The target is a NUDIX domain-containing protein from Propionibacteriales, possibly a single domain of it: MPISDYLAGLRDKVGHDLLMMPCAAGIVRDAGRRILLQRRSDNGLWSVPGGALDPDEHPAEGCVREVYEETGLVVRPVQLLSVETHPLTTYPNCDVAQAVVTVFDCRVVGGELARLDGESLELRFFAPDALPTSPFVQRFLPEVFDDGRTSAAFAWDESWLDVRRSAPRSDSVTS

The starting design is a 67-residue minibinder: MTPSEKYAEAYFKKYGINVSIARINLIKWMRRMGYSEKDIEGFKQLDDDKVMEIYNTMVQSGIDLVQ

Folding the sequences together gives this model.
Amino acid sequence: MPISDYLAGLRDKVGHDLLMMPCAAGIVRDAGRRILLQRRSDNGLWSVPGGALDPDEHPAEGCVREVYEETGLVVRPVQLLSVETHPLTTYPNCDVAQAVVTVFDCRVVGGELARLDGESLELRFFAPDALPTSPFVQRFLPEVFDDGRTSAAFAWDESWLDVRRSAPRSDSVTS
Amino acid sequence: MTPSEKYAEAYFKKYGINVSIARINLIKWMRRMGYSEKDIEGFKQLDDDKVMEIYNTMVQSGIDLVQ
């Protein structure tokens, strides 16, 4: 599995234990409000461009880098759309990972769409009413259709206000 | 229900996966992804519960294993 040198080194130290990874993704729109998707070589499914952040990298910075690396387009993030924890995944080598994904609305400001590496089979802009039924695309549907959003979306459950859970106490002396 | 959970439910209903099929599909996926033979041999030694955990979480993450 191709991962950054940073993540590979960390995996060497923690083995298969859960790694939570900060990630960024871009909803890249053209002037006609079509959405850029990539068809991944590893599973043949359409997905939104994105990936894990490098160390010392802001989420918006990582979004610009990942979109460029995967699509050849230079984009400007113009709005934070959401932050969400994605489902935990156990891989066949027993590695466990979970992404926290920051999603940006992006405007193309340069580059040329035709820069395919070995990780994308196809790149295409889709009209919002003609999006493929890929599960990755379905995960980002709120971001795709929210063009009037005044604040970023996040998951919320009122039960999270219950902070009275018991926990072992180890600070009964001066702390 | 999250979109990922809805996808996984529909996927399992459509394909009706048992552990024997899950093993075959995961090994095919591992070979396609370039996993080493050491990794594949390690996977073959996993018990059925672990194999189904791997399969279920990968499908919930949007990976199509029935290719």

The site centres on the target's stretch from Thr89 to Cys94, where the binder's second, third and fourth helices gather around Tyr91 and Pro92. The binder's first helix reaches target Pro135 and Arg139, and its C-terminal tail begins near target Leu45. All structures and effects on binding described here come from computation, and none has been measured.

Each mutant is compared with the baseline, the best design up to that point. Substitutions come in groups, so any credit given to one of them is an inference.

What does F43R+K50A+E53Q do to the starting design?

Result: It scores far below the baseline, and no reliable complex emerges. Binder Phe43, in helix 3, originally rests against target Pro92, while Glu53 hydrogen-bonds to target Thr90 and Lys50 only grazes the site. Putting a charge in place of an aromatic ring beside that proline is a plausible cause.

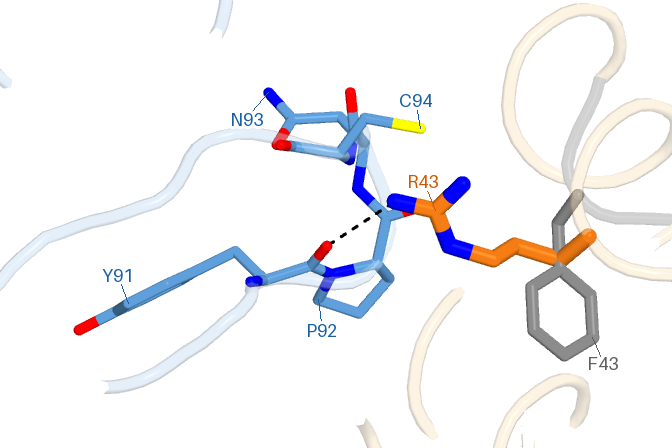
F43R beside target Tyr91, Pro92, Asn93 and Cys94, with the old side chain gray, the new one orange and target residues blue. Here and below, any dashes link polar atoms that lie close in one sampled model; the text follows the consensus of the predictions, so the two can differ.

How does Y7W+I63L, in helix 1 and the tail, fare?

Result: Predicted affinity increases, and this becomes the baseline. Binder Trp7 keeps the tyrosine's contact with target Pro135 and extends to Thr133. Binder Leu63 settles against target Ala25 and Val101, whereas the isoleucine only brushed Tyr91. The binder shifts, losing the hydrogen bonds from its Gln60 and Ser61 to target Arg139, but the added nonpolar contact seems to outweigh that.

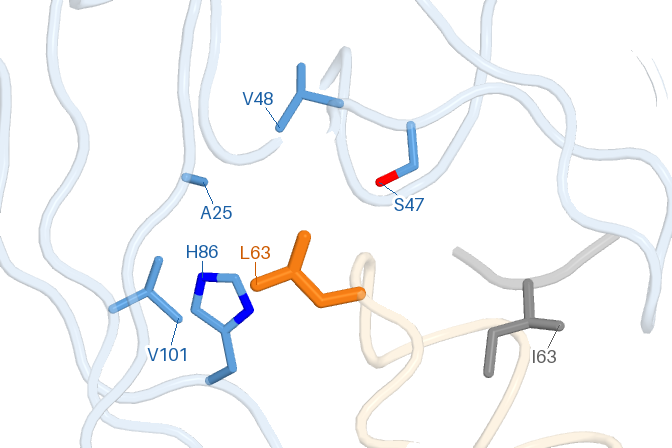
I63L near target Ala25, His86 and Val101, with the old binder overlaid on the new pose.

What about Y11F+Y55I+G62F?

Result: The mutant ranks far worse and cannot be placed with confidence. In the baseline, binder Tyr11 lies against target Leu45 and hydrogen-bonds to the backbone of target Asn43, a residue that binder Tyr55 also touches. The backbone of binder Gly62 bonds to target Ser47. Phenylalanine lacks the hydroxyl for the first bond and may crowd the second.

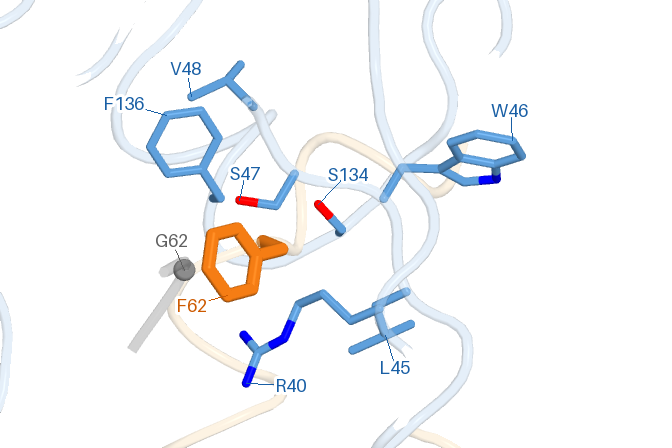
G62F overlaid on the earlier pose, near target Arg40, Ser47 and Phe136.

How does Y11M+K50W+E53D compare?

Result: It is expected to hurt. Binder Met11 keeps neither the Asn43 bond nor the Leu45 contact with the target, although binder Tyr15 picks up the latter. Positions 50 and 53 of helix 4 go from marginal contact to none that lasts, making the lost tyrosine the likelier cause.

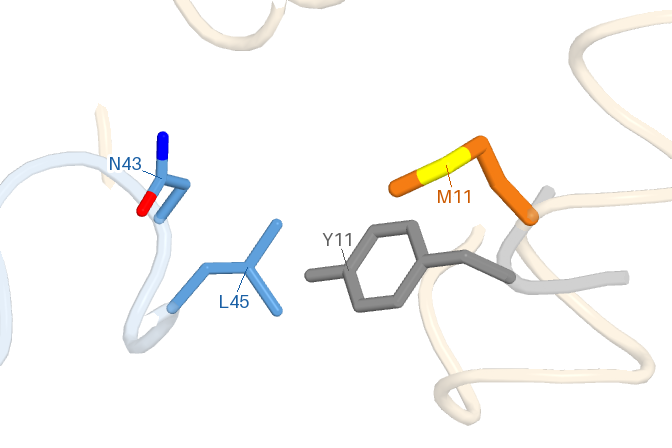
Y11M beside target Asn43 and Leu45.

What happens with M33Q+Q60M+D64E?

Result: This mutant scores above the baseline and replaces it. Binder Asp64 had a salt bridge with target Arg40. The longer Glu64 gives that up but lies along target Arg40, Ser41 and Asp42, hydrogen-bonding to the side chain and backbone of Ser41. It also sits near only Asp42 among the target's acids, having left Glu119. Binder Gln33 trades contact with Glu119 for a bond to the backbone of target Met1, while Met60 stays peripheral.

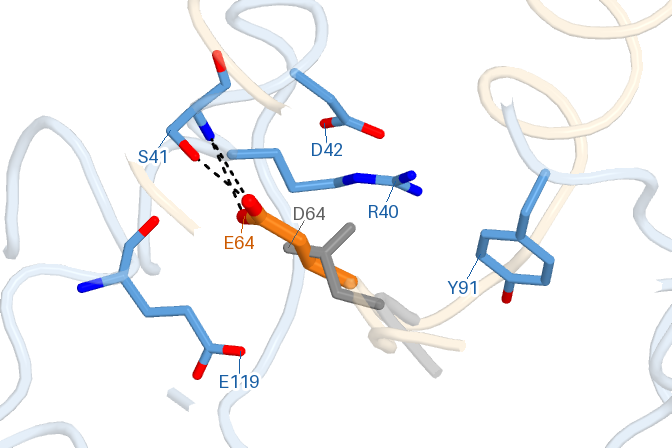
D64E with target Arg40, Ser41, Asp42 and Glu119.

What is the effect of I54E+G62R+L65I?

Result: It is predicted to be strongly deleterious, with no dependable binding mode. Binder Ile54 had covered target Thr90, Tyr91 and Pro92, a poor place to bury a carboxylate. In the tail, Gly62 had backbone bonds to target Ser47 and His86, and Leu65 touched target Cys23 and Gly51. Any of these changes could be responsible.

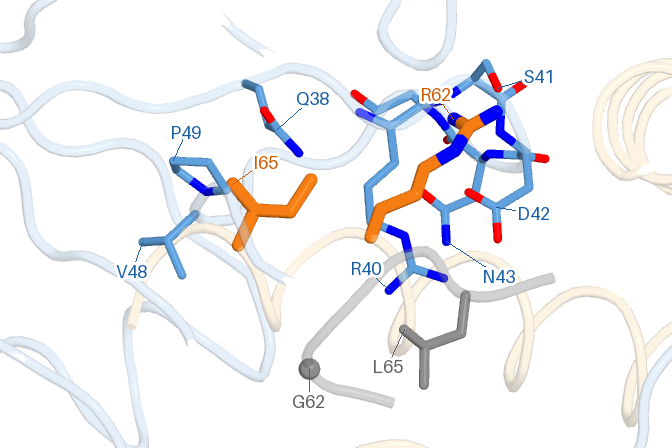
G62R and L65I overlaid on the earlier pose, near target Arg40, Asp42 and Val48.

And F43G+L63I+L65G?

Result: Predicted affinity decreases sharply. Binder Gly43 has no side chain to offer target Pro92, and Gly65 leaves target Cys23 and Gly51, merely skimming Ile3 and Leu7. Binder Ile63 retains the leucine's contacts with target Gly50 and Val101, so the two glycines probably do most of the damage by removing hydrophobic bulk.

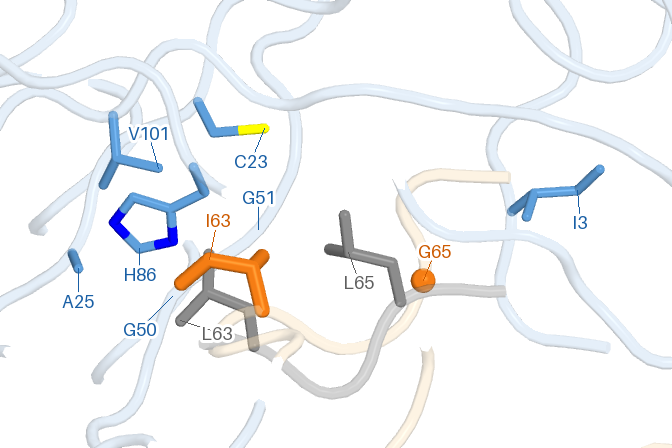
L63I and L65G among target Cys23, Gly50, Gly51 and Val101.

Where does Y35I+V66F rank?

Result: It ranks worse. Binder Tyr35, in the loop after helix 2, leans on target Asn93, and isoleucine loses that contact. In the tail, Phe66 meets target Tyr91 where valine met Ile3, and binder Gln67 loses its own contact with Tyr91. The new ring may simply displace a neighbour.

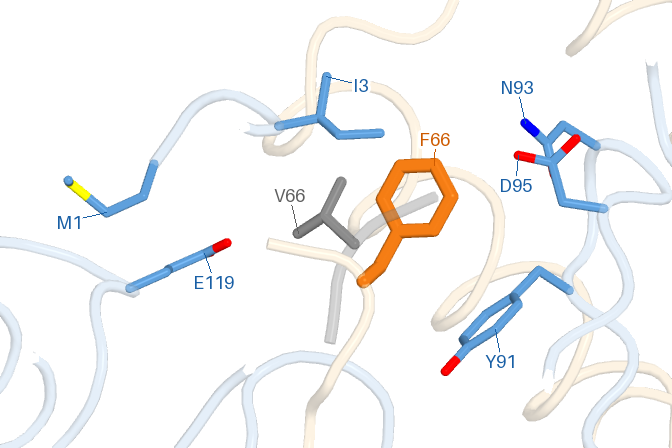
V66F near target Ile3 and Tyr91.

What does I27T+R31K+E53K bring?

Result: The combination is predicted to be beneficial and is carried forward. Binder positions 27 and 31, in helix 2, have no lasting target contact before or after, and Lys53 loses the glutamate's faint touch on target Thr90. Elsewhere, binder Asp39 gains target Asn93 and Trp29 regains Tyr91, but the substituted residues' contacts do not explain the gain.

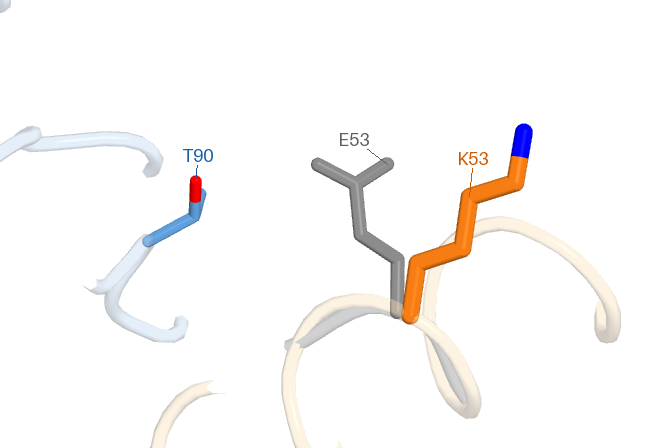
E53K beside target Thr90.

How about F12L+G16N+N56S+T57S?

Result: It is expected to help, and becomes the new baseline. Binder Ser57, in helix 4, keeps threonine's contact with target Thr89 and its hydrogen bond to the Thr90 backbone, so the methyl group looks dispensable. The other substituted positions stay off the interface, and the contacts give no clear reason for the improvement.

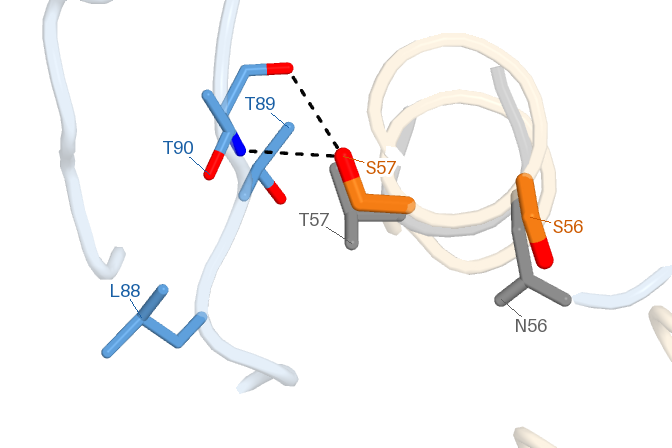
T57S and N56S near target Leu88, Thr89 and Thr90.

What follows from L26N+Y55F+M60K?

Result: The mutant scores far below the baseline. Binder Asn26 still touches target Pro92, but brings a polar amide where leucine offered a nonpolar surface. Lys60 has a looser hold on target Pro87 than methionine did, and Phe55 loses the tyrosine's slight contact with target Asp42 and Asn43. Poorer hydrophobic cover for the prolines may contribute.

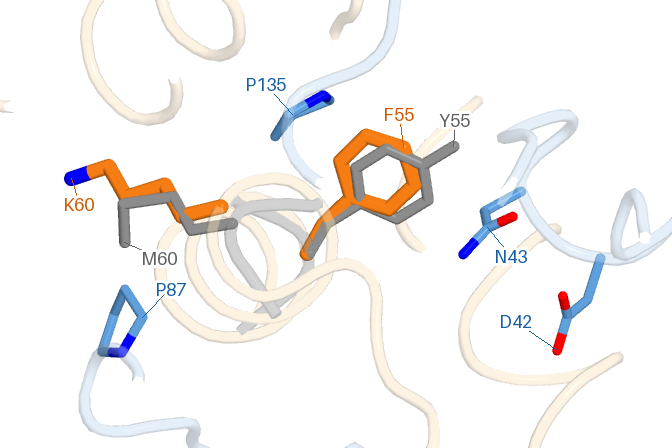
M60K and Y55F with target Asp42, Asn43, Pro87 and Pro135.

How does W29I+S57H perform?

Result: Predicted affinity decreases. Binder Trp29 spans target Ser41, Asp42 and Pro92, whereas isoleucine reaches only Asp42. Binder His57 keeps the serine's interactions and adds a hydrogen bond to target Thr90, apparently too little to replace the broad indole.

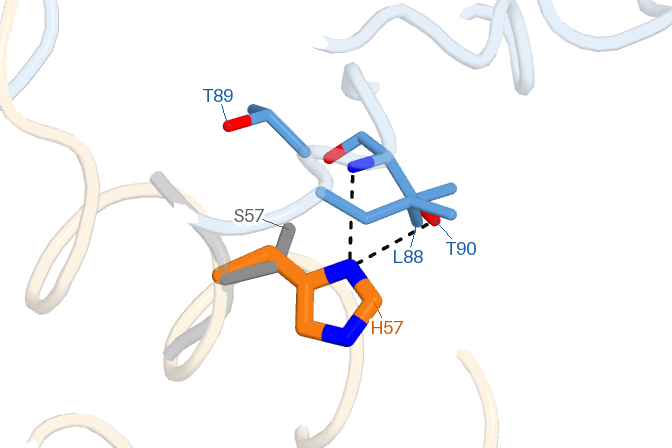
S57H beside target Leu88, Thr89 and Thr90.

What about Y35F+L46A+L63A?

Result: It ranks far worse, and the modelled complex is unreliable. In the baseline, binder Tyr35 meets target Asn93, Leu46 meets Cys94, and Leu63 nestles among Gly50, Val101 and Phe136. Shortening both leucines probably leaves nonpolar gaps, though the missing tyrosine hydroxyl could also matter.

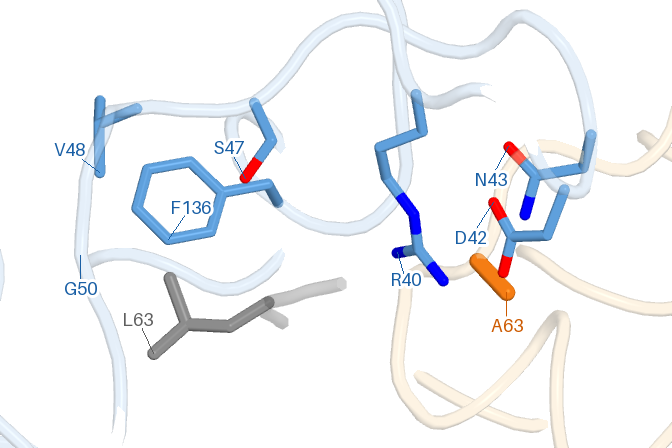
L63A overlaid on the earlier pose, near target Val48, Gly50 and Phe136.

What does W29Y+L63Y+E64D do?

Result: It is expected to hurt badly. The binder shifts, and its Tyr63 leaves target Gly50 and Val101 for Asn43 and Tyr91, while still touching Phe136. Binder Asp64 loses the bonds to target Ser41 and lies by Leu45, and Tyr29 keeps only target Pro92. A tyrosine may be too bulky and polar for the leucine's niche.

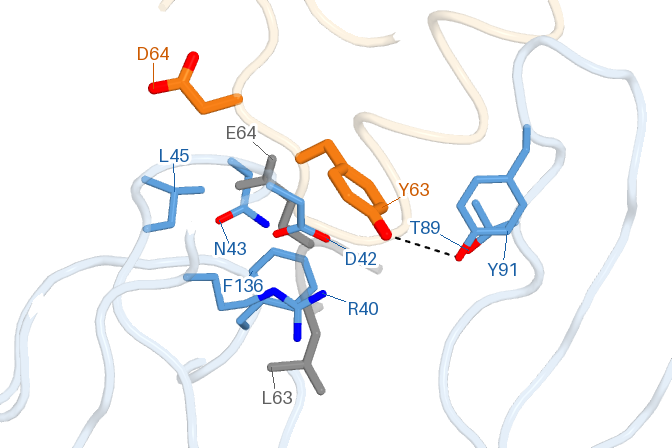
L63Y and E64D near target Asn43, Leu45, Tyr91 and Phe136, with the old binder overlaid on the new pose.

How does Y11H+I54Y+M58T turn out?

Result: Predicted affinity decreases greatly. Binder Met58 lies across target Asp42, Thr89, Tyr91 and Pro92, and threonine gives up that cover while adding hydrogen bonds to Asn43. Binder Tyr54 keeps the isoleucine's partners and reaches target Cys94, which binder Leu46 loses. His11 still meets target Leu45. Losing the long nonpolar methionine is the most evident cost.

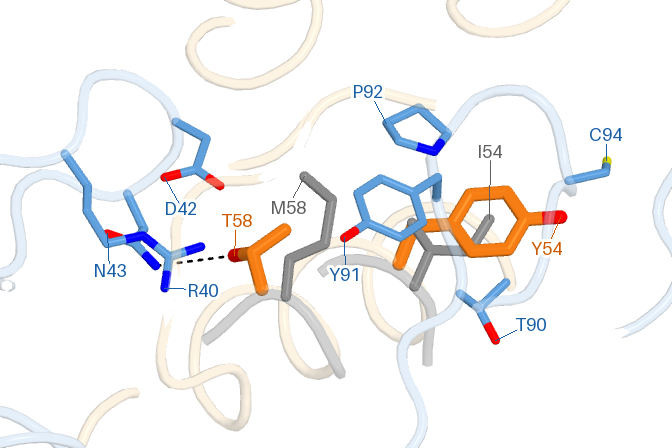
M58T and I54Y among target Asp42, Asn43, Tyr91, Pro92 and Cys94.

And Y11R+D39N+Y55H+G62K?

Result: The set is predicted to be highly deleterious. Binder Lys62 keeps the backbone bond to target Ser47, forms a salt bridge with Glu84 and touches His86 and Phe136. However, the binder moves, and helix 1 loses target Leu45, Ser134, Pro135 and its bond to Arg139. Binder Asn39 stays on target Asn93, while Arg11 and His55 make no lasting contact. The salt bridge seems a poor trade for the disturbed helix.

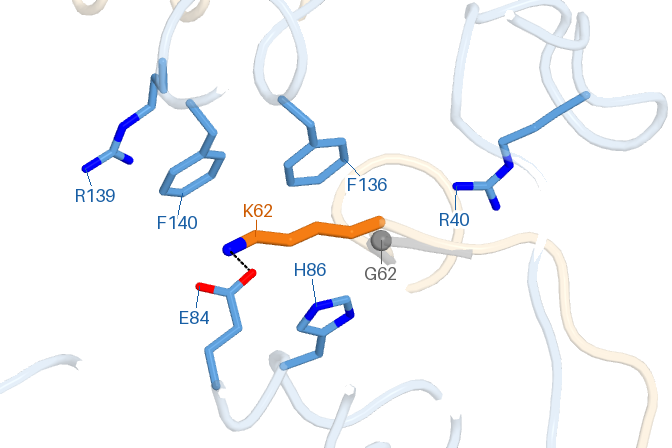
G62K with target Glu84, His86 and Phe136.

What is the outcome of Y35W+Y55Q+G62P+L65K?

Result: It scores below the baseline. Binder Lys65 swaps contact with target Cys23 and Gly51 for salt bridges to Glu66 and Glu69. Pro62, which has no backbone NH, loses the bond to target Ser47 but touches His86, Phe136 and Phe140. Binder Trp35 spreads beyond target Asn93 to Pro2, Tyr91 and Pro92, and Gln55 drops out of contact. The new interactions apparently fail to repay those lost in the tail.

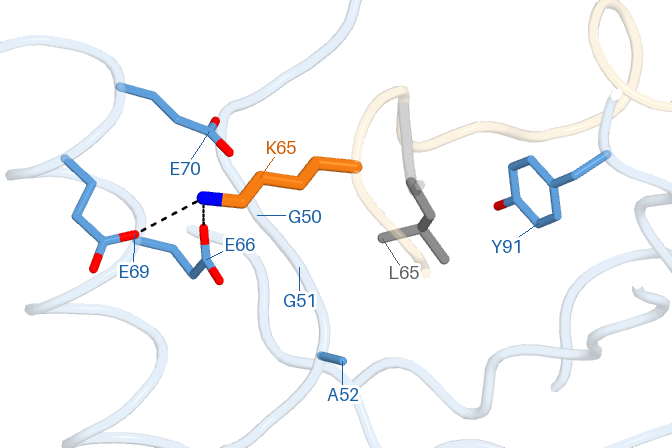
L65K near target Gly51, Glu66 and Glu69.

What happens when W7Y+K53E+S57T+E64D restores four starting residues?

Result: The mutant ranks worse. Binder Tyr7 keeps target Ser134 and Pro135 but lacks tryptophan's reach to Leu45, Thr133 and Gln138. Binder Asp64 has no lasting contact, forfeiting the bonds to target Ser41. Thr57 interacts as serine did and Glu53 only grazes target Thr90, which points to positions 7 and 64 as the cause.

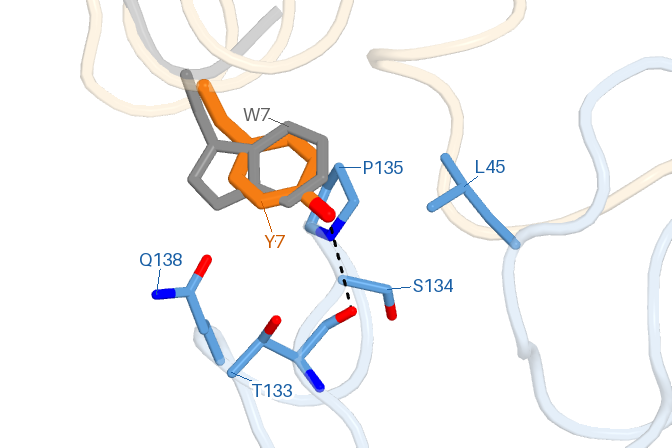
W7Y with target Leu45, Thr133, Ser134, Pro135 and Gln138.

The best design combines Y7W+I63L, M33Q+Q60M+D64E, I27T+R31K+E53K and F12L+G16N+N56S+T57S. It ranks far better than the start and has a confidently predicted interface.

Its sequence is: MTPSEKWAEAYLKKYNINVSIARINLTKWMKRQGYSEKDIEGFKQLDDDKVMKIYSSMVMSGLELVQ

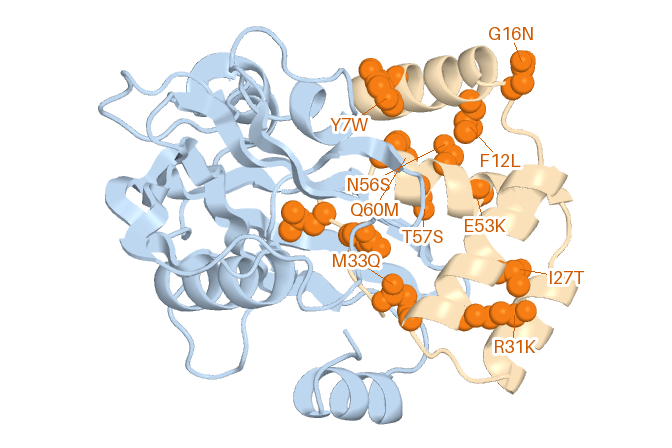
The final complex, with the target pale blue, the binder pale orange and side chains that differ from the start as orange spheres.

For this target, the predictions favor hydrophobic cover around Tyr91, Pro92 and Cys94, supplied by binder Leu26, Trp29, Met30, Phe43, Leu46, Ile54 and Met58. At the edge of that patch, serine at binder position 57 suffices to bond to the target's Thr90 backbone, and Tyr35 rests on target Asn93. In helix 1, they favor a broad tryptophan at position 7 against target Pro135 and its neighbours, with Tyr11 on target Leu45 and Ser4 bonded to target Arg139.

The tail appears to want glycine at 62 by target Ser47, leucine at 63 against target Val101 and Phe136, glutamate at 64 to reach target Ser41, and leucine at 65 against target Cys23 and Gly51. The changes to avoid, on these grouped comparisons, are shrinking the hydrophobic anchors or making them polar, replacing Tyr11 or Gly62, and shortening Glu64, even when the mutant gains a salt bridge or hydrogen bond in return.